# Reshaping an antibody against a Neisseriaceae helix-turn-helix protein

The starting design is an antibody Fv set against a helix-turn-helix domain-containing protein from Neisseriaceae.

Target sequence: MMNDLEIGYTPRNLKFIRQNSGKTQKEIADVLEVALITVQRWEMPVNVNSHVDMPYKKWLEFIEHFK

Starting design: VH: EVKLDETGGGLVQPGRPMKLSCVASGFTFDDEYMNWVRQSPEKGLEWVAQIGLEYFDYETYYSDSVKGRFTISRDDSKSSVYLQMNNLRAEDMGIYYCTSLDVDKQYWGQGTLVTVSA VL: DVVMTQTPLSLPVSLGDQASISCRSSQSLVEFDGDNFLHWYLQKPGQSPKLLIYKASNRASGVPDRFSGSGSGTDFTLKISRVEAEDLGVYFCSQTYDLARTFGGGTKLEIK

This is the structural model for those sequences.
């Protein structure tokens, strides 16, 4: 569990950390200054056609705000 | 070939309910956010409601104009999305489209007409 | 909600003319990487809307290159270099930056 979070971004890690912090996808989108649909696509499983990988820079921003 | 087929529209009296259905094919329905968008001569195109994936616990969202009166739902086993419309008003009259949520490709059905008349 | 304002409401043209349609949003639609969540649709008589341009400037599949989109942030333009009869109908812009998707009021492209 903790090692998965330390590996970095995955759709599941993003969704898990966000949900455990009690934040909505819209709150994350506002903080990271991206469209809501972008956060939705970052959290989708990689095998879903609409999935988009989260940029490493944005992952670091997310983790910093989560702390 | 992607198809979205809306049914259930028709003539309804103000204050009465109506339920719309949309059957999807030609894409992985379970992986798509689904929406209802309506169109009237007075207001043009208006987004109505959205429902998310099972992965997101089927979370729903509504425009302020329909919140509390309309309910969006889906049945992934039937590749279908629904809109239960309660307490219909003249302002709800229009063509209702079901749509998928994507940026670079979007799917729209042909629409089903809802007429609200005394 | 993000307000989308289109001008003009009606655009009479002769076949072969260039046409230009403006869309303005009440807030910025651009992300950090330059992507603009602004899209253009054409609705031909008796049909549902069809996507023409996504992310301000990208033509959807099967859309002729006489259609082009430009702009960023809050001001966007759709241009048709040589209007053909099949281009007649109502053009809409819309944004997908926020959950509450909003649409412009439409621009009717019609023959003079």
């Amino acid at each position: 569990m903790m090692n998965d979070l330390e590996i970095g971004y995955t759709p599941r890690n993003l969704k898990f950390i966000r949900q455990n912090s009690g934040k909505t996808q819209k709150e994350i989108a506002d903080v990271l200054e991206v469209a809501l649909i972008t956060v939705q696509r970052w959290e989708m499983p990689v095998n879903v056609n609409s999935h988009v990988d989260m940029p490493y820079k944005k992952w670091l921003e997310f983790i910093e705000h989560f702390k | 070939e992607v198809k979205l087929d809306e049914t259930g529209g028709g003539l309804v009296q103000p204050g009465r309910p109506m339920k719309l259905s949309c059957v999807a094919s030609g894409f992985t329905f379970d992986d798509e956010y689904m929406n209802w968008v309506r169109q009237s001569p007075e207001k043009g195109l208006e987004w109505v409601a959205q429902i998310g994936l099972e992965y997101f616990d089927y979370e729903t969202y509504y425009s302020d104009s329909v919140k509390g009166r309309f309910t969006i739902s889906r049945d992934d086993s039937k590749s279908s999305v629904y809109l239960q419309m309660n307490n219909l008003r003249a302002e709800d009259m229009g063509i209702y489209y079901c749509t998928s949520l994507d940026v670079d490709k979007q799917y729209w059905g042909q629409g089903t007409l809802v007429t609200v008349s005394a | 909600d993000v307000v989308m304002t289109q001008t003009p409401l009606s655009l009479p043209v002769s076949l072969g003319d260039q046409a230009s349609i403006s869309c303005r949003s009440s807030q910025s639609l651009v992300e950090f990487d330059g992507d603009n969540f602004l899209h253009w649709y054409l609705q031909k008589p008796g049909q549902s809307p069809k996507l023409l341009i996504y992310k301000a400037s990208n033509r959807a599949s099967g859309v002729p290159d006489r259609f082009s989109g430009s702009g960023s942030g809050t001001d966007f333009t759709l241009k048709i270099s040589r209007v053909e009869a099949e281009d007649l109908g109502v053009y809409f812009c819309s944004q997908t930056y926020d959950l509450a998707r909003t649409f412009g009021g439409g621009t009717k492209l019609e023959i003079k």

HC and LC mark the antibody's heavy and light chains, and residues without a chain label belong to the target. Numbering runs sequentially along each chain.

HC Tyr33 lies against Gln40 and Met44, HC Tyr55 and HC Phe56 meet Lys15 and Glu43, and CDR-H3 covers Ile37. The light chain gathers around Val34 and Ala35, with LC Glu31 hydrogen-bonding to Thr38. Every structure here is computed, and every outcome comes from a prediction about the interface rather than a measurement.

Each round modifies the baseline, the best design so far.

## Round 1: HC tyrosine 33 to methionine, HC tyrosine 55 to tryptophan

Problem: What follows from replacing these tyrosines in CDR-H1 and CDR-H2?

Solution: Predicted binding is about the same, so the baseline stays. HC Met33 touches Gln40 and Met44 as tyrosine did. HC Trp55 keeps the old contacts and also reaches Arg12, without evident benefit.

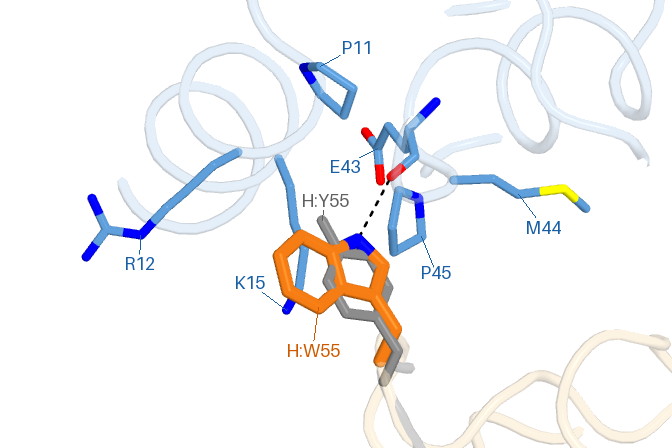
HC tyrosine 55 to tryptophan near Arg12, Lys15 and Glu43, with the old side chain gray, the new one orange and target residues blue. Only one of the repeated predictions is pictured each time, with dashes for its possible hydrogen bonds; the discussion ignores those that don't recur across predictions.

## Round 2: HC aspartate 31 to asparagine, HC aspartate 102 to tryptophan, HC valine 103 to aspartate, LC tyrosine 97 to arginine

Problem: How does this redistribution of bulk and charge fare?

Solution: It is predicted to bind better and becomes the baseline. In CDR-H3, HC Trp102 spreads across Ile37, Gln40, Arg41 and Ser50, where aspartate hardly reached the target. HC Asp103 gives up valine's packing against Ile37, while HC Asn31 stays on Val48. In CDR-L3, LC Arg97 trades a backbone hydrogen bond with Leu36 for bonds to the Glu33 and Val34 backbones. Burial of the tryptophan plausibly helps, though no substitution is isolated.

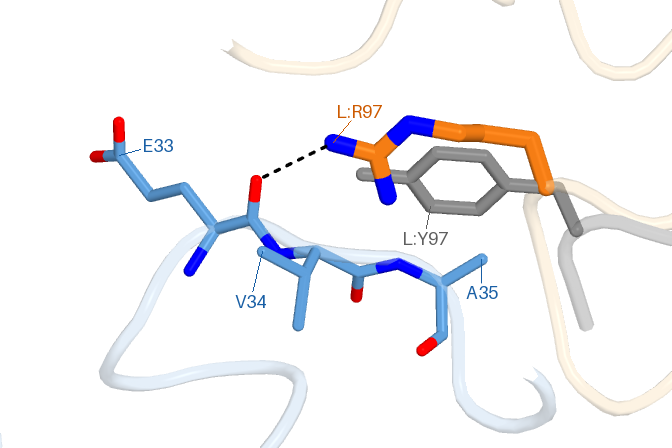
LC tyrosine 97 to arginine beside Glu33, Val34 and Ala35.

## Round 3: HC glutamate 59 to lysine, HC leucine 101 to phenylalanine, HC aspartate 104 to glycine, LC arginine 97 to tyrosine

Problem: What does this set, with its less acidic heavy chain, do?

Solution: It is expected to reduce affinity and is dropped. HC Gly104 loses the salt bridge to Arg41, a likely cost, and HC Lys59 in CDR-H2 leaves Thr24. HC Phe101 only grazes Ile37, as leucine did. LC Tyr97 regains the Leu36 backbone bond but loses the one to Val34.

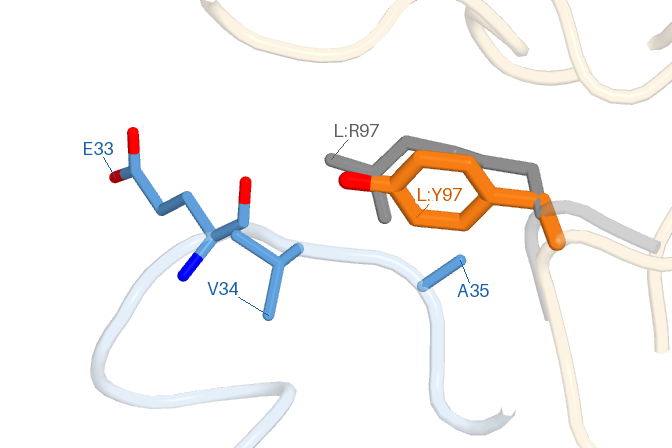
LC arginine 97 to tyrosine beside Glu33, Val34 and Ala35.

## Round 4: HC phenylalanine 56 to asparagine, LC phenylalanine 32 to tyrosine

Problem: Does added polarity in CDR-H2 and CDR-L1 matter?

Solution: The variant is roughly level by the score, and the baseline stands. HC Asn56 stays against Gln25 and exchanges the ring's packing on Lys15, Glu43 and Met44 for a hydrogen bond to Glu43. LC Tyr32 retains Val34, Pro55 and Lys58.

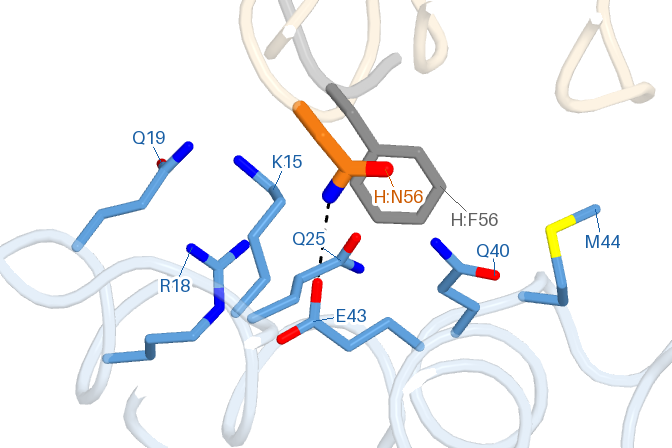
HC phenylalanine 56 to asparagine among Lys15, Gln25, Glu43 and Met44.

## Round 5: HC phenylalanine 56 to asparagine, LC alanine 56 to serine

Problem: What if the same asparagine accompanies a CDR-L2 substitution?

Solution: The pair is predicted to stabilize the complex and is carried forward. HC Asn56 now merely brushes the target, while HC Asn31 and HC Trp102 take up contact with Met44. LC position 56 has no lasting contact before or after, so the contacts do not clearly explain the gain.

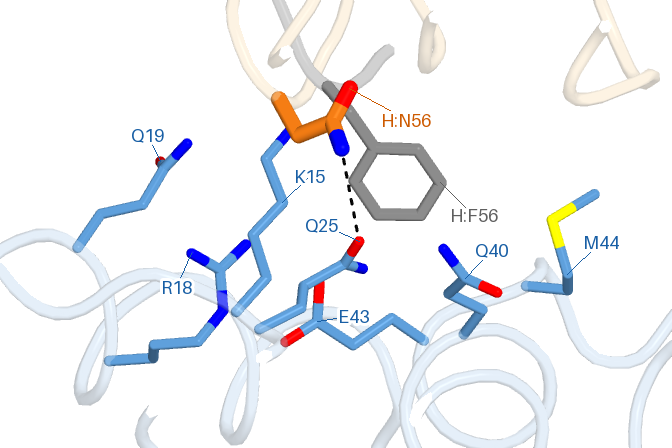
HC phenylalanine 56 to asparagine near Arg18, Gln19, Gln25 and Met44.

## Round 6: HC glutamate 59 to glutamine, HC aspartate 103 to valine

Problem: How do neutral residues compare with these acids?

Solution: This is expected to be a much weaker binder, and the baseline stays. HC Asp103 has by now formed a salt bridge with Arg41, whereas valine keeps only the Ile37 packing. HC Gln59 loses Thr24. Either loss could contribute.

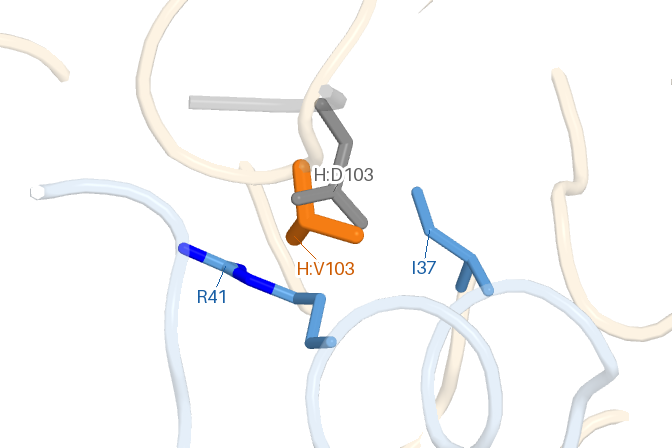
HC aspartate 103 to valine beside Ile37 and Arg41.

## Round 7: HC tyrosine 33 to phenylalanine, HC lysine 105 to isoleucine

Problem: What comes of making CDR-H1 and CDR-H3 more hydrophobic?

Solution: The variant is predicted to bind far worse and is discarded. Lacking the hydroxyl, HC Phe33 cannot hydrogen-bond to Gln25. It keeps Gln40 and picks up Met44, which HC Asn31 and HC Leu53 release. Neither residue at HC position 105 holds a target contact.

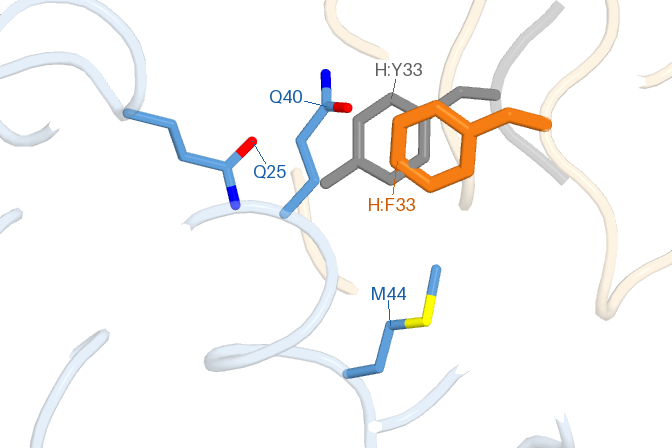
HC tyrosine 33 to phenylalanine among Gln25, Gln40 and Met44.

## Round 8: HC tyrosine 33 to phenylalanine, LC leucine 38 to asparagine

Problem: How does that phenylalanine fare alongside a CDR-L1 substitution?

Solution: It is again far inferior by the score and is not kept. LC position 38 stays off the target, while the Gln25 bond disappears and the same rearrangement recurs. This repetition points to the missing hydroxyl, although the shared substitution is never tested alone.

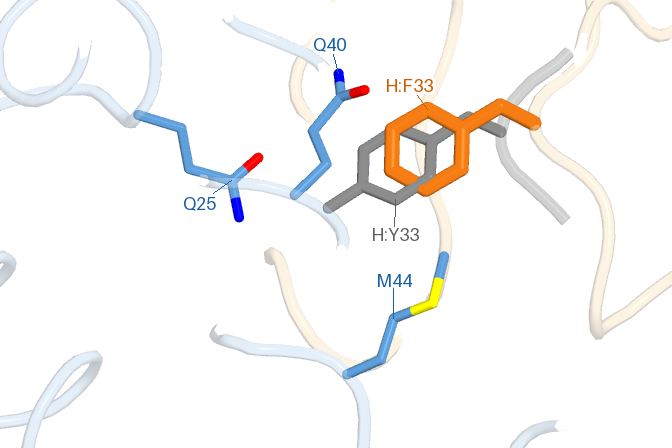
HC tyrosine 33 to phenylalanine with Gln25, Gln40 and Met44.

## Round 9: HC tyrosine 33 to alanine, HC leucine 53 to isoleucine, HC tyrosine 55 to phenylalanine, LC phenylalanine 32 to proline

Problem: What happens when these mostly aromatic positions change together?

Solution: The set is predicted to destabilize the complex greatly and is dropped. HC Ala33 reaches neither Gln25 nor Gln40, and LC Pro32 surrenders the ring's packing against Val34, Pro55 and Lys58. HC Ile53 keeps Met44, while HC Phe55 loses hydrogen bonds to Gln19 and the Glu43 backbone. The cost may be shared.

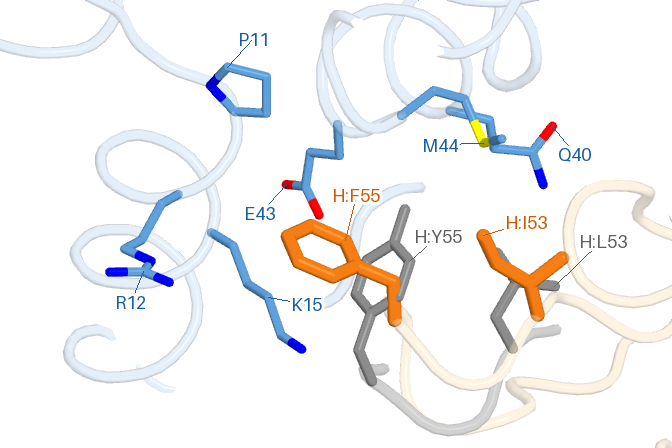
HC tyrosine 55 to phenylalanine and HC leucine 53 to isoleucine near Pro11, Lys15, Glu43 and Met44.

## Round 10: HC asparagine 31 to leucine, LC leucine 99 to methionine

Problem: How do these nonpolar replacements in CDR-H1 and CDR-L3 perform?

Solution: They are expected to enhance affinity, and both enter the baseline. HC Leu31 still meets Met44, and LC Met99 still meets Lys26 and Leu36. Leucine may suit the greasy Met44 better than an amide does, but unchanged contacts leave the cause open.

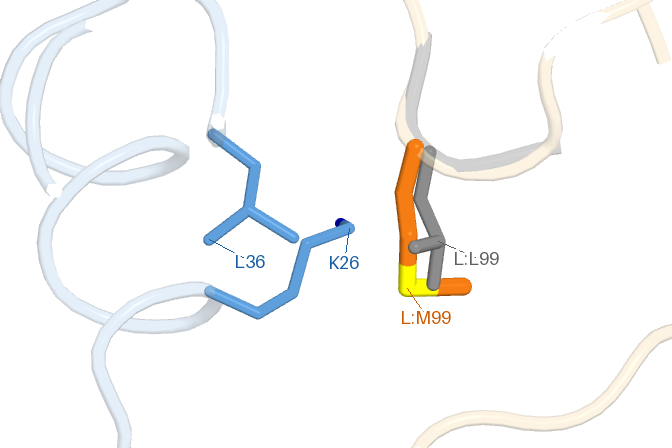
LC leucine 99 to methionine against Lys26 and Leu36.

## Round 11: HC tryptophan 102 to valine, LC glutamate 31 to valine

Problem: What does valine do at these CDR-H3 and CDR-L1 sites?

Solution: The design is predicted to bind much worse and is set aside. It cannot be placed reliably on the target, so its contacts are unknown. Valine presumably replaces neither tryptophan's broad surface nor glutamate's hydrogen bonds to Thr38 and the Ala35 backbone.

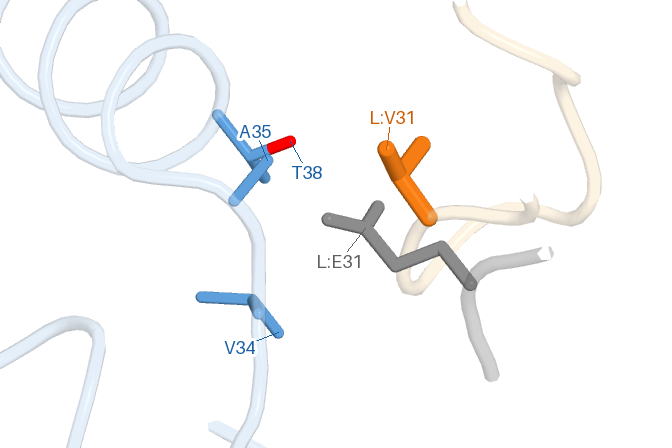
LC glutamate 31 to valine, laid onto the baseline's pose near Val34, Ala35 and Thr38.

## Round 12: HC glutamate 59 to asparagine, LC arginine 97 to asparagine

Problem: How do short amides compare with long, charged side chains?

Solution: A far weaker binder is expected, so the baseline holds. There, HC Glu59 now forms a salt bridge with Arg18, touches Thr24 and bonds to the Gln25 backbone. Asparagine loses these interactions, and LC Asn97 lets go of Glu33 and Val34. Both replacements may lack the reach.

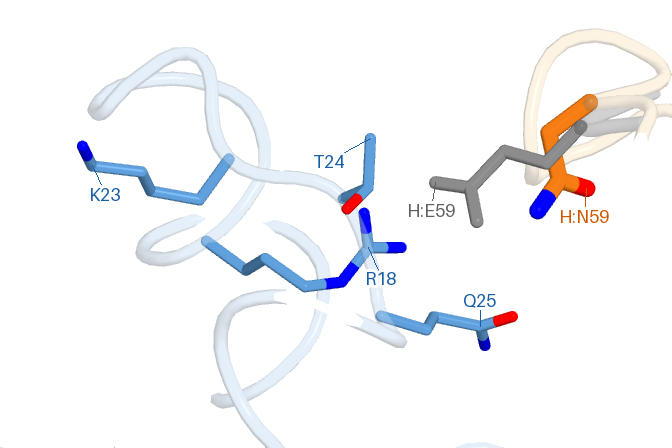
HC glutamate 59 to asparagine near Arg18, Thr24 and Gln25.

## Round 13: HC aspartate 103 to valine, LC arginine 97 to tyrosine

Problem: What follows from restoring these starting residues?

Solution: The pair is expected to reduce affinity sharply and is rejected. HC Val103 trades the Arg41 salt bridge for packing on Ile37. LC Tyr97 keeps Glu33 and Val34 and adds Ala35 and Leu36, while HC Glu59 slips from Thr24 and Gln25. With round 6, this suggests that the salt bridge matters.

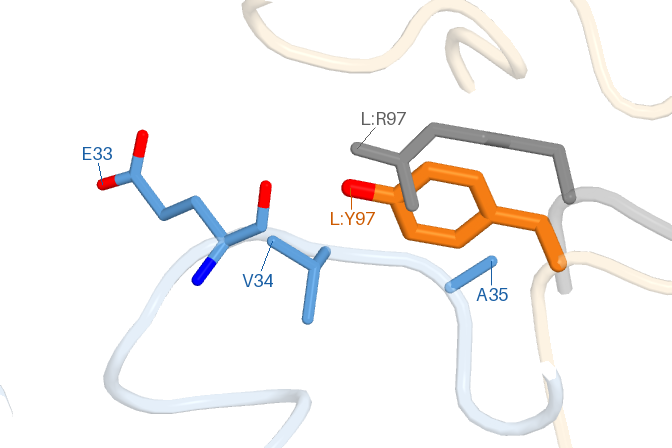
LC arginine 97 to tyrosine near Glu33, Val34 and Ala35.

## Round 14: HC aspartate 57 to asparagine, HC glutamate 59 to proline, HC aspartate 104 to glutamate, LC phenylalanine 32 to tryptophan

Problem: How do altered acids and a larger ring combine?

Solution: The result is inferior by the score and is not retained. In CDR-H2, HC Asn57 loses the Gln19 hydrogen bond and HC Pro59 the Arg18 salt bridge. HC Glu104 still pairs with Arg41, but HC Asp103 no longer does. Despite its size, LC Trp32 loses Val34.

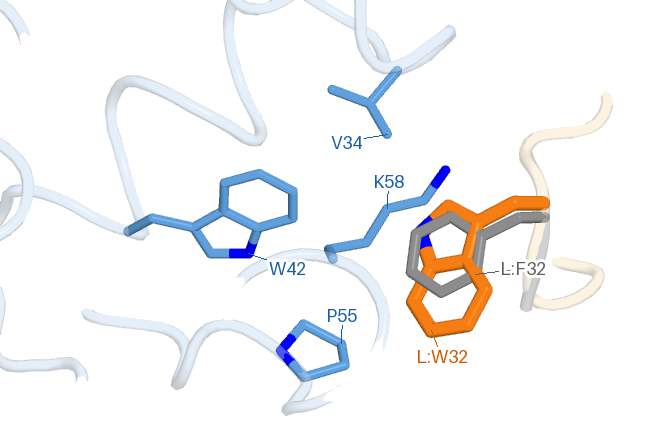
LC phenylalanine 32 to tryptophan among Val34, Pro55 and Lys58.

## Round 15: HC aspartate 57 to glutamate, HC glutamate 59 to glycine, HC leucine 101 to valine, LC methionine 99 to leucine

Problem: What results when one side chain lengthens and the others shorten?

Solution: The set is predicted to destabilize the complex severely, leaving the baseline in place. HC Glu57 keeps Gln19 and gains a salt bridge to Lys15, and LC Leu99 preserves methionine's contacts. However, HC Gly59 leaves the target and HC Val101 loses Ile37, which may outweigh the new bridge.

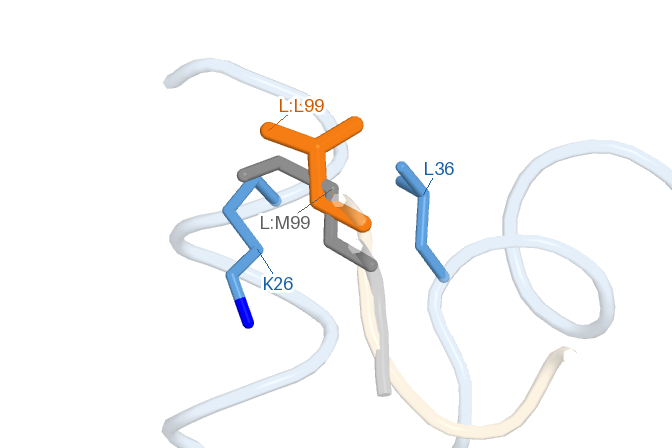
LC methionine 99 to leucine against Lys26 and Leu36.

## What this target wants from a binder

The best design carries the substitutions of rounds 2, 5 and 10 and is predicted to bind far better than the start.

Final design: VH: EVKLDETGGGLVQPGRPMKLSCVASGFTFDLEYMNWVRQSPEKGLEWVAQIGLEYNDYETYYSDSVKGRFTISRDDSKSSVYLQMNNLRAEDMGIYYCTSLWDDKQYWGQGTLVTVSA VL: DVVMTQTPLSLPVSLGDQASISCRSSQSLVEFDGDNFLHWYLQKPGQSPKLLIYKSSNRASGVPDRFSGSGSGTDFTLKISRVEAEDLGVYFCSQTRDMARTFGGGTKLEIK

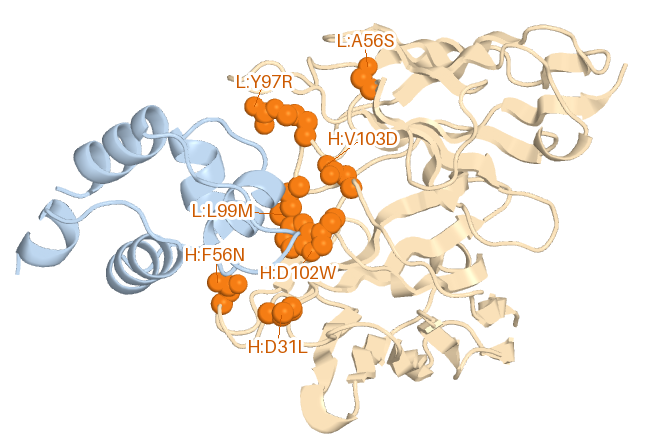
The final complex, with the target pale blue, the binder pale orange and side chains that differ from the start as orange spheres.

Along the target helix bearing Ile37, Gln40 and Arg41, the predictions favor a broad aromatic, HC Trp102, followed by the acids HC Asp103 and HC Asp104 to pair with Arg41. They favor nonpolar cover nearby: HC Leu31 and HC Leu53 on Met44, HC Leu101 on Ile37, LC Met99 on Leu36 and LC Phe32 on Val34 and Pro55.

The preferred polar groups have definite partners: HC Tyr33 with Gln25, HC Glu59 with Arg18, LC Glu31 with Thr38 and LC Arg97 with the Glu33 backbone. Substitutions always come in groups here, so these individual roles are inferences.

The predictions disfavor removing these acids, shrinking the aromatics or deleting the HC Tyr33 hydroxyl once it bonds to Gln25. Methionine is tolerated there before that bond forms, so each position is best judged in its current surroundings.